# Substitutions in a nanobody against a Limimaricola antitoxin domain protein

The target is a Limimaricola protein containing an antitoxin Xre/MbcA/ParS-like toxin-binding domain, and the sequence used may be only one domain of it. The site is largely helical, with aromatic and aliphatic side chains, several charged residues, adjoining loops and a short strand.

Target sequence: MNMEHGLLLDHCTEPDGSINARIMARALGIDISELRQAAPDQARLRETYSIISIVRPWARSASDTWSWYHGKRLARFGGLTPVAMVQAGRVEELKDFLQAGEALVTSWPPAPDMLAMPCDVRPAANS

Starting nanobody (VHH) sequence: QVQLVESGGGLVQPGGSLRLSCAASGRTFDLAPLNWVRQPPGKGLEWVSGINPLFDETTYADSVEGRFTIIRDNDKKMVYLQMTSLKTEDTAVYYCARTRGRDGTLDYEGQGTQVTVSS

Every structure and every effect on binding described here is computed, and none is measured. Residues are numbered sequentially along each chain, without an antibody numbering scheme, and all substitutions are in the binder.

## Asn52 to Val

Q: What happens when Asn52 of the starting design becomes Val?

A: The mutant is predicted to weaken binding and is set aside. Asn52 rests against target Trp108, while the Val mutant cannot be placed reliably on the target. A branched, nonpolar side chain may suit this spot less well than a polar one.

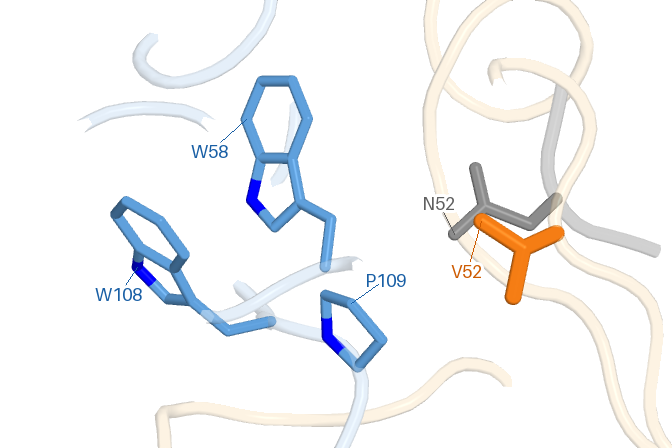
Asn52 to Val is shown with target Trp58, Trp108 and Pro109, with the old side chain gray, the new one orange and target residues blue. Dashes in these pictures mark polar contacts in a single prediction; the text follows the consensus of the predictions, so the two can differ.

## Thr59 to Ile

Q: How does changing Thr59 to Ile compare with the starting design?

A: Predicted binding is about the same, so Thr stays. Thr59 only grazes target Trp108 and Pro110, whereas Ile packs against both. The added nonpolar contact brings no clear benefit.

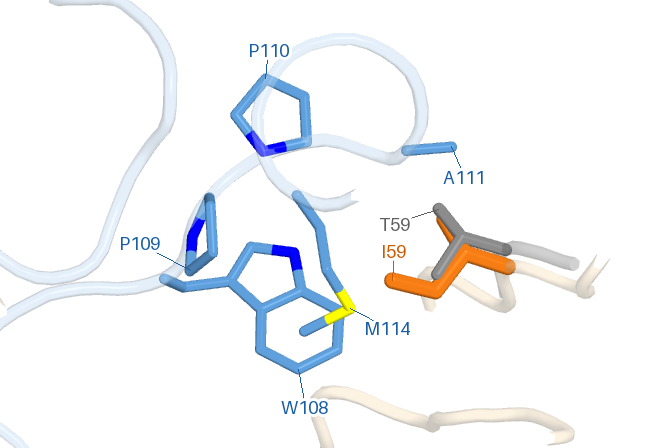
Thr59 to Ile is shown with target Trp108, Pro109, Pro110, Ala111 and Met114.

## Leu54 to Phe

Q: What does Leu54 to Phe do?

A: It is predicted to weaken binding, and Leu is kept. Leu54 lies against target Trp58 and Trp68, but the mutant has no dependable pose. Both side chains are hydrophobic, so the difficulty may be fitting a larger, rigid ring beside the tryptophans.

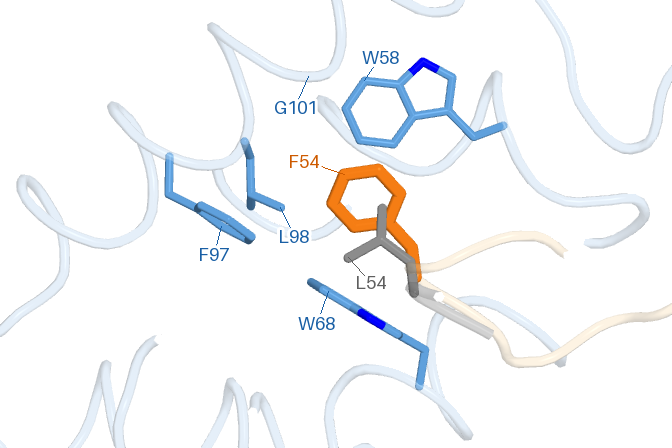
Leu54 to Phe appears among target Trp58, Trp68, Phe97, Leu98 and Gly101.

## Leu31 to Asp

Q: How does the starting design respond to Leu31 to Asp?

A: Weaker binding is predicted, so Leu remains. Leu31 covers target Phe97 and Gly101 on a helix, and the mutant's placement is uncertain. Asp would probably have to shed water against this nonpolar surface with little in return.

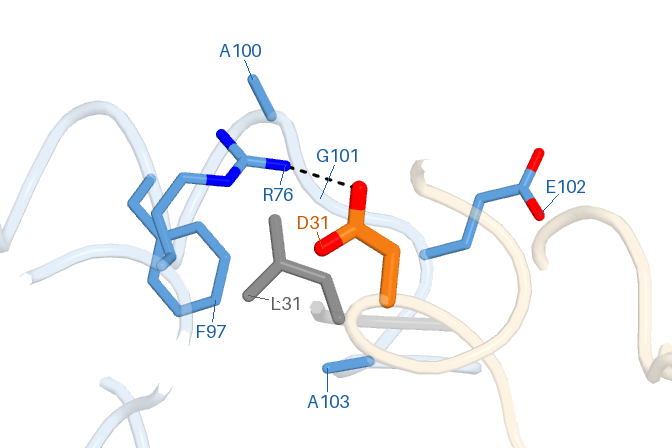
Leu31 to Asp is drawn with target residues including Arg76, Phe97, Gly101 and Glu102.

## Glu57 to Arg

Q: What follows from reversing a charge with Glu57 to Arg?

A: The substitution is predicted to weaken binding and is dropped. Glu57 forms a salt bridge with target Arg60 and a hydrogen bond to target Trp108, though it also lies near the target's negative Asp64. The mutant yields no trustworthy pose. Arg might complement Asp64, but it plausibly turns attraction to Arg60 into repulsion.

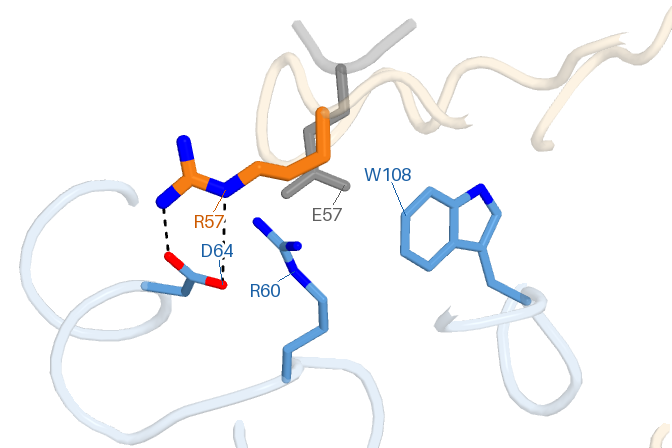
Glu57 to Arg is shown beside target Arg60, Asp64 and Trp108.

## Leu31 to Ile, Asp56 to Gln and Gly104 to Leu

Q: What is the joint effect of Leu31 to Ile, Asp56 to Gln and Gly104 to Leu?

A: Together they are predicted to weaken binding, and none is kept. Originally, Leu31 meets target Phe97 and Gly101, Asp56 forms a salt bridge with target Lys72, and Gly104 skims target Ser107 and Cys119. The mutant changes a shape, removes a charge and adds bulk. Its contacts are uncertain, and no single substitution can be blamed.

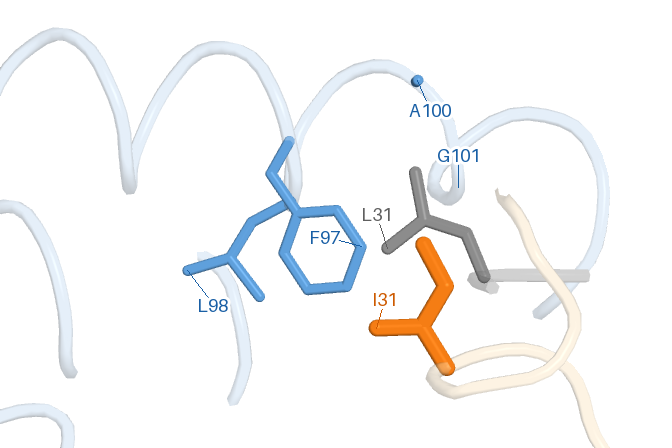
Leu31 to Ile is shown with target Phe97, Leu98, Ala100 and Gly101.

## Asp56 to Phe

Q: What does Asp56 to Phe do on its own?

A: Binding is predicted to weaken, so Asp stays. No reliable arrangement emerges for the mutant, but Phe cannot reproduce the salt bridge from Asp56 to target Lys72. Losing that pairing is a likely cost, and the ring's bulk may add to it.

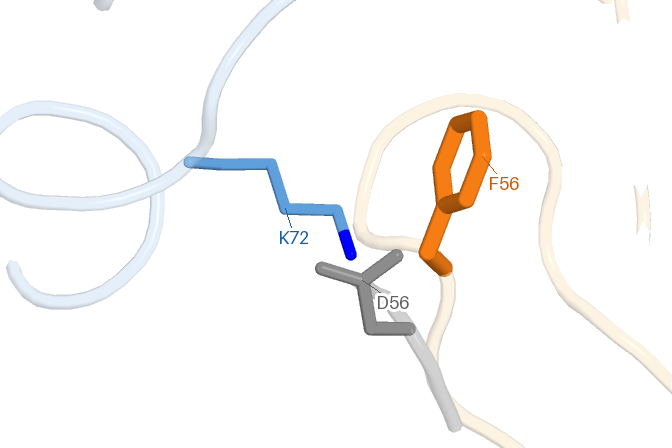
Asp56 to Phe is drawn next to target Lys72.

## Asn35 to His, Asp56 to Gly and Gly101 to Tyr

Q: How does a mutant with Asn35 to His, Asp56 to Gly and Gly101 to Tyr fare?

A: It is predicted to bind more weakly, leaving the start as the best design so far. Binder Asn35 brushes target Trp108, and binder Gly101 has only glancing contact with target Thr106 and Ser107. The new contacts cannot be trusted. Removing the Asp56 salt bridge to target Lys72 again fits the outcome, although either enlarged residue could contribute.

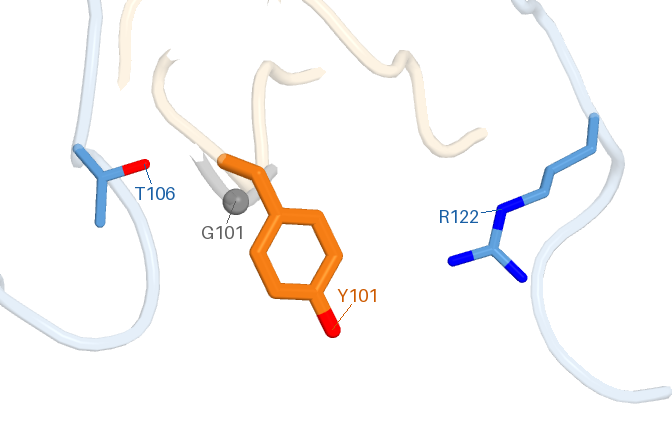
Gly101 to Tyr is shown near target Thr106 and Arg122, with the mutant laid onto the earlier design's pose.

## Leu54 to Phe, Glu57 to Lys and Thr105 to Val

Q: What comes of combining Leu54 to Phe, Glu57 to Lys and Thr105 to Val?

A: The combination is predicted to weaken binding and is discarded. It alters the residue against target Trp58 and Trp68, reverses the charge facing target Arg60, and removes a hydroxyl beside target Arg122. The resulting pose is unresolved. Phe54 alone is unfavorable and Lys57 resembles the earlier Arg, so both are suspects, while the effect of Val105 is unknown.

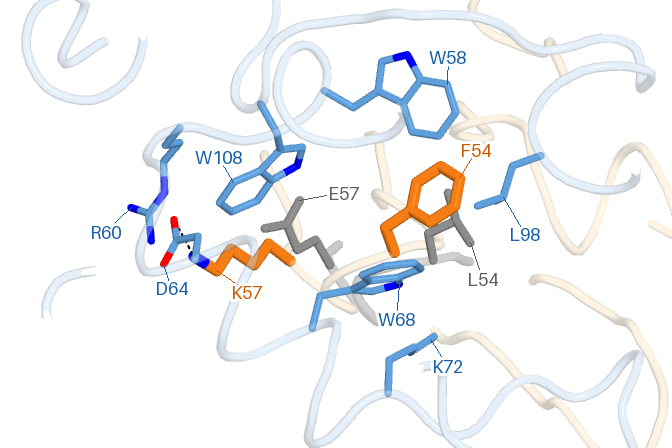
Leu54 to Phe and Glu57 to Lys appear with target residues including Trp58, Arg60, Asp64 and Trp68.

## Glu57 to Tyr

Q: What happens with Glu57 to Tyr?

A: This mutant is predicted to strengthen binding and becomes the best design so far. Tyr gives up the salt bridge to target Arg60 and the hydrogen bond to target Trp108. Instead it packs against target Arg60 and Asp64, hydrogen bonding to Asp64 and to the Arg60 backbone. Replacing a like-charge encounter with a hydrogen bond, while adding ring packing, may explain the gain. Elsewhere, binder Asp30 gains packing against target Ala75 and hydrogen bonds to the backbone of target Ala75 and Arg76.

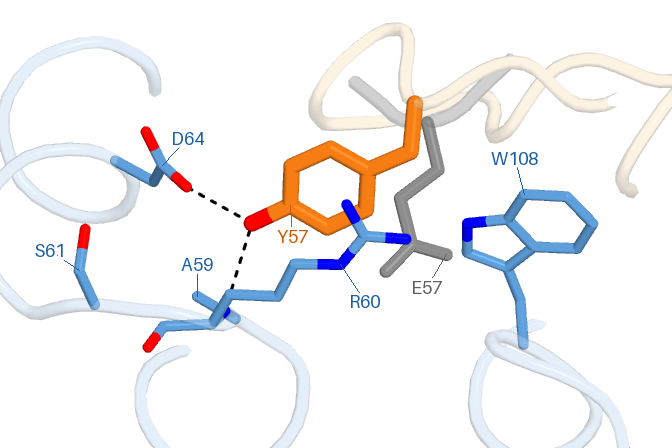
Glu57 to Tyr is shown with target residues including Arg60, Asp64 and Trp108, with the old binder laid onto the new pose.

## Asn52 to Leu, Pro53 to Ser and Tyr57 to Glu

Q: How do Asn52 to Leu, Pro53 to Ser and Tyr57 to Glu affect this new design?

A: The prediction is weaker binding, so the Tyr57 design stands. Before the change, Asn52 meets target Trp108, the Pro53 backbone hydrogen bonds to target Lys72, and Tyr57 engages target Arg60 and Asp64. Afterward, the binder's position is unclear. Undoing the favorable Tyr substitution probably contributes, but the three effects cannot be separated.

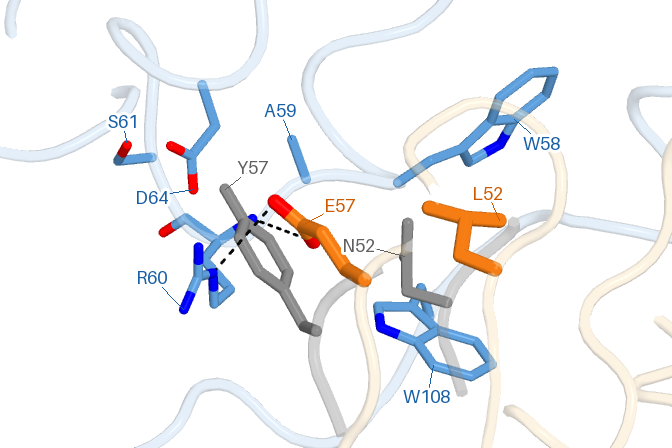
Tyr57 to Glu and Asn52 to Leu are drawn with target residues including Trp58, Arg60, Asp64 and Trp108.

## Asn52 to Glu

Q: What does Asn52 to Glu do alongside Tyr57?

A: Stronger binding is predicted, and Glu52 is carried forward. Like Asn, it lies against target Trp108, while binder Asp30 picks up packing against target Arg76. The result fits a preference for polar side chains at position 52, given the mutants containing Val or Leu, but the contacts do not clearly explain the gain.

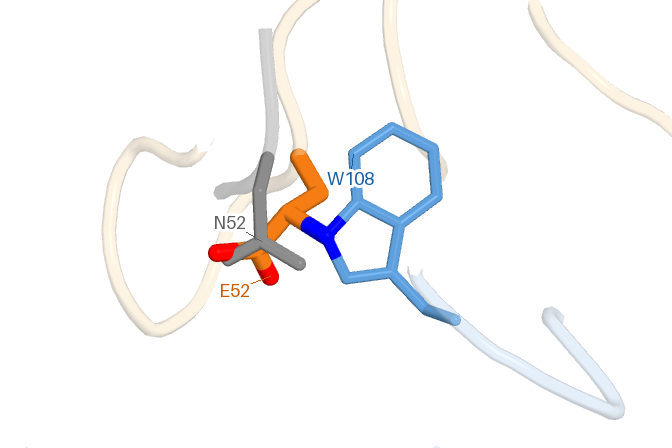
Asn52 to Glu is shown beside target Trp108.

## Asp103 to Thr

Q: How does Asp103 to Thr compare with the best design so far?

A: It leaves predicted binding essentially unchanged and is not adopted here. Neither residue keeps a consistent contact with the target, which may be why removing the charge matters little.

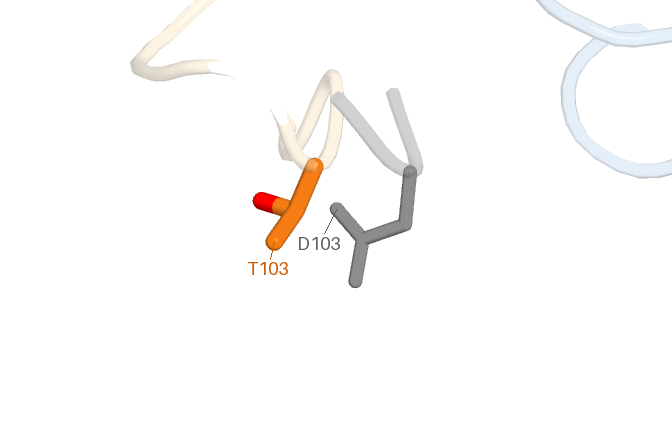
Asp103 to Thr is shown with no target residue close enough to draw.

## Tyr57 to Ser

Q: What is the effect of Tyr57 to Ser?

A: It is predicted to weaken binding greatly, so Tyr is retained. In the best design so far, Tyr57 packs against target Arg60, Asp64 and Trp108, and hydrogen bonds to Asp64 and the Arg60 backbone. The Ser mutant lacks a credible pose. Ser also carries a hydroxyl, which suggests that the reach and packing surface of the ring matter.

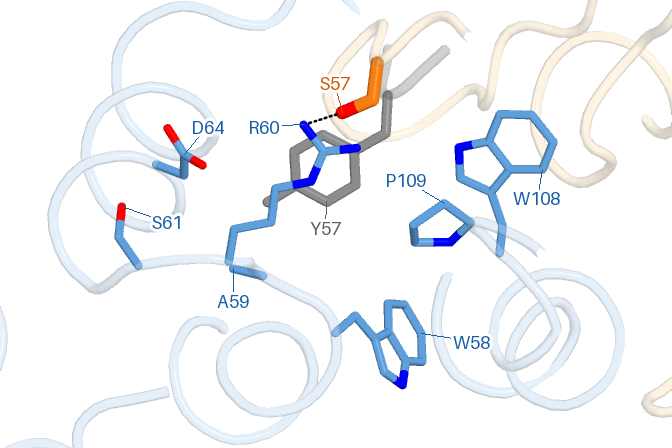
Tyr57 to Ser appears with target residues including Arg60, Ser61, Asp64 and Trp108.

## Asp30 to Glu

Q: What does lengthening a side chain with Asp30 to Glu do?

A: Binding is predicted to stay about level, and Asp remains. Both acids pack against target Ala75, Arg76 and Phe97 and hydrogen bond to the Arg76 backbone, which may explain the tolerance. Elsewhere, binder Asn74 loses its hydrogen bond to the target Arg73 backbone, and binder Lys77 and Thr105 lose packing against target Ala75 and Asp120, respectively, without evident cost.

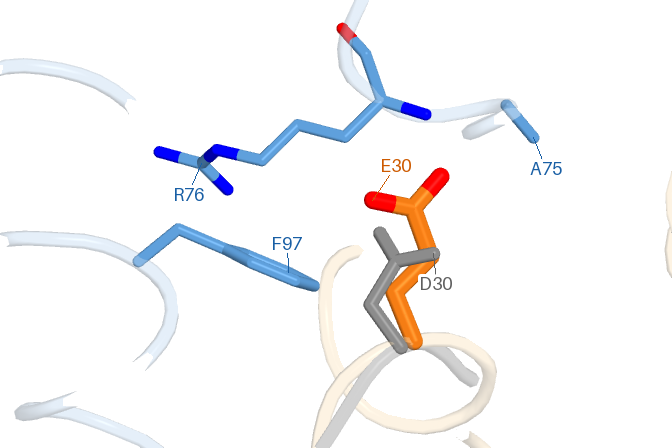
Asp30 to Glu is drawn with target Ala75, Arg76 and Phe97.

## Ala32 to Thr, Pro53 to Gly and Asp103 to Thr

Q: What results from Ala32 to Thr, Pro53 to Gly and Asp103 to Thr together?

A: They are predicted to strengthen binding greatly, and all three are kept. Ala32 and Asp103 have no stable target contact in the preceding design, while Thr32 and Thr103 lightly touch target Leu104 and Met114, respectively. Gly53 only grazes target Lys72, losing the backbone hydrogen bond that Pro makes.

Elsewhere, binder Thr28 gains packing against target Leu104, Asp30 against target Leu74, and Leu31 against target Val105. Asp30 stops packing against target Arg76, and binder Arg72 is no longer close to the like charge of target Lys72. Gly's flexibility might let the loops settle differently, but no substitution can take sole credit, and Thr103 alone makes little difference.

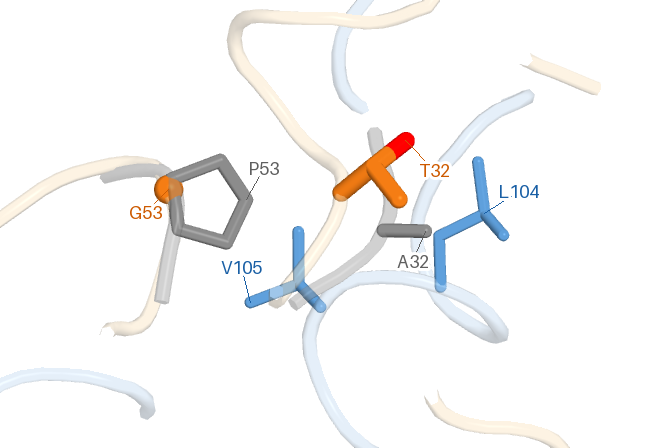
Pro53 to Gly and Ala32 to Thr are shown with target Leu104 and Val105.

## Ala32 to Thr, Asn52 to Glu, Pro53 to Gly, Glu57 to Tyr and Asp103 to Thr

The best design overall carries these five substitutions. It is predicted to bind far more strongly than the start, and its interface is modelled with confidence.

Final sequence: QVQLVESGGGLVQPGGSLRLSCAASGRTFDLTPLNWVRQPPGKGLEWVSGIEGLFDYTTYADSVEGRFTIIRDNDKKMVYLQMTSLKTEDTAVYYCARTRGRTGTLDYEGQGTQVTVSS

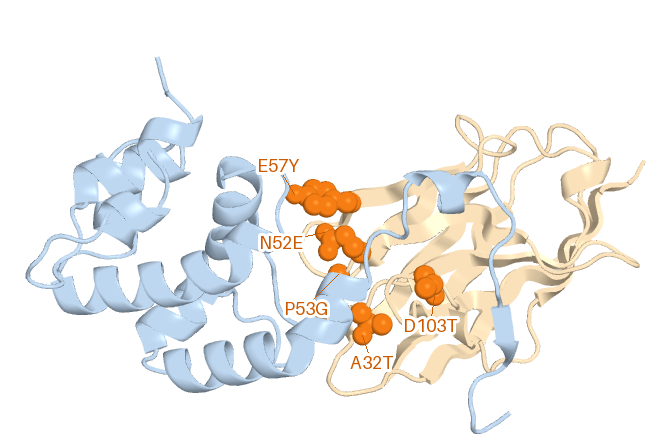
The whole final complex is shown with the target pale blue, the binder pale orange and side chains that differ from the start as orange spheres.

## What this target wants from a binder

The predictions favor hydrophobic side chains against the target's helices: binder Leu31 on target Phe97 and Val105, and binder Leu54 and Phe55 on target Val55, Trp58 and Trp68. Binder Leu106 and Tyr108 add backbone hydrogen bonds along the target strand around Arg122, though they and Phe55 are untested by substitution.

Around that surface, the predictions favor a long, neutral, hydrogen-bonding ring, Tyr57, beside target Arg60 and Asp64. They also favor polar Glu52 against target Trp108 and acidic Asp56 opposite target Lys72. Binder position 30 accepts either acid, and position 59 accepts Thr or Ile. Thr32, Gly53 and Thr103 are favored as a group.

In the binder, the predictions argue against Asp at 31, Val at 52, Phe at 54, removing the acid at 56, and a positive or very short side chain at 57.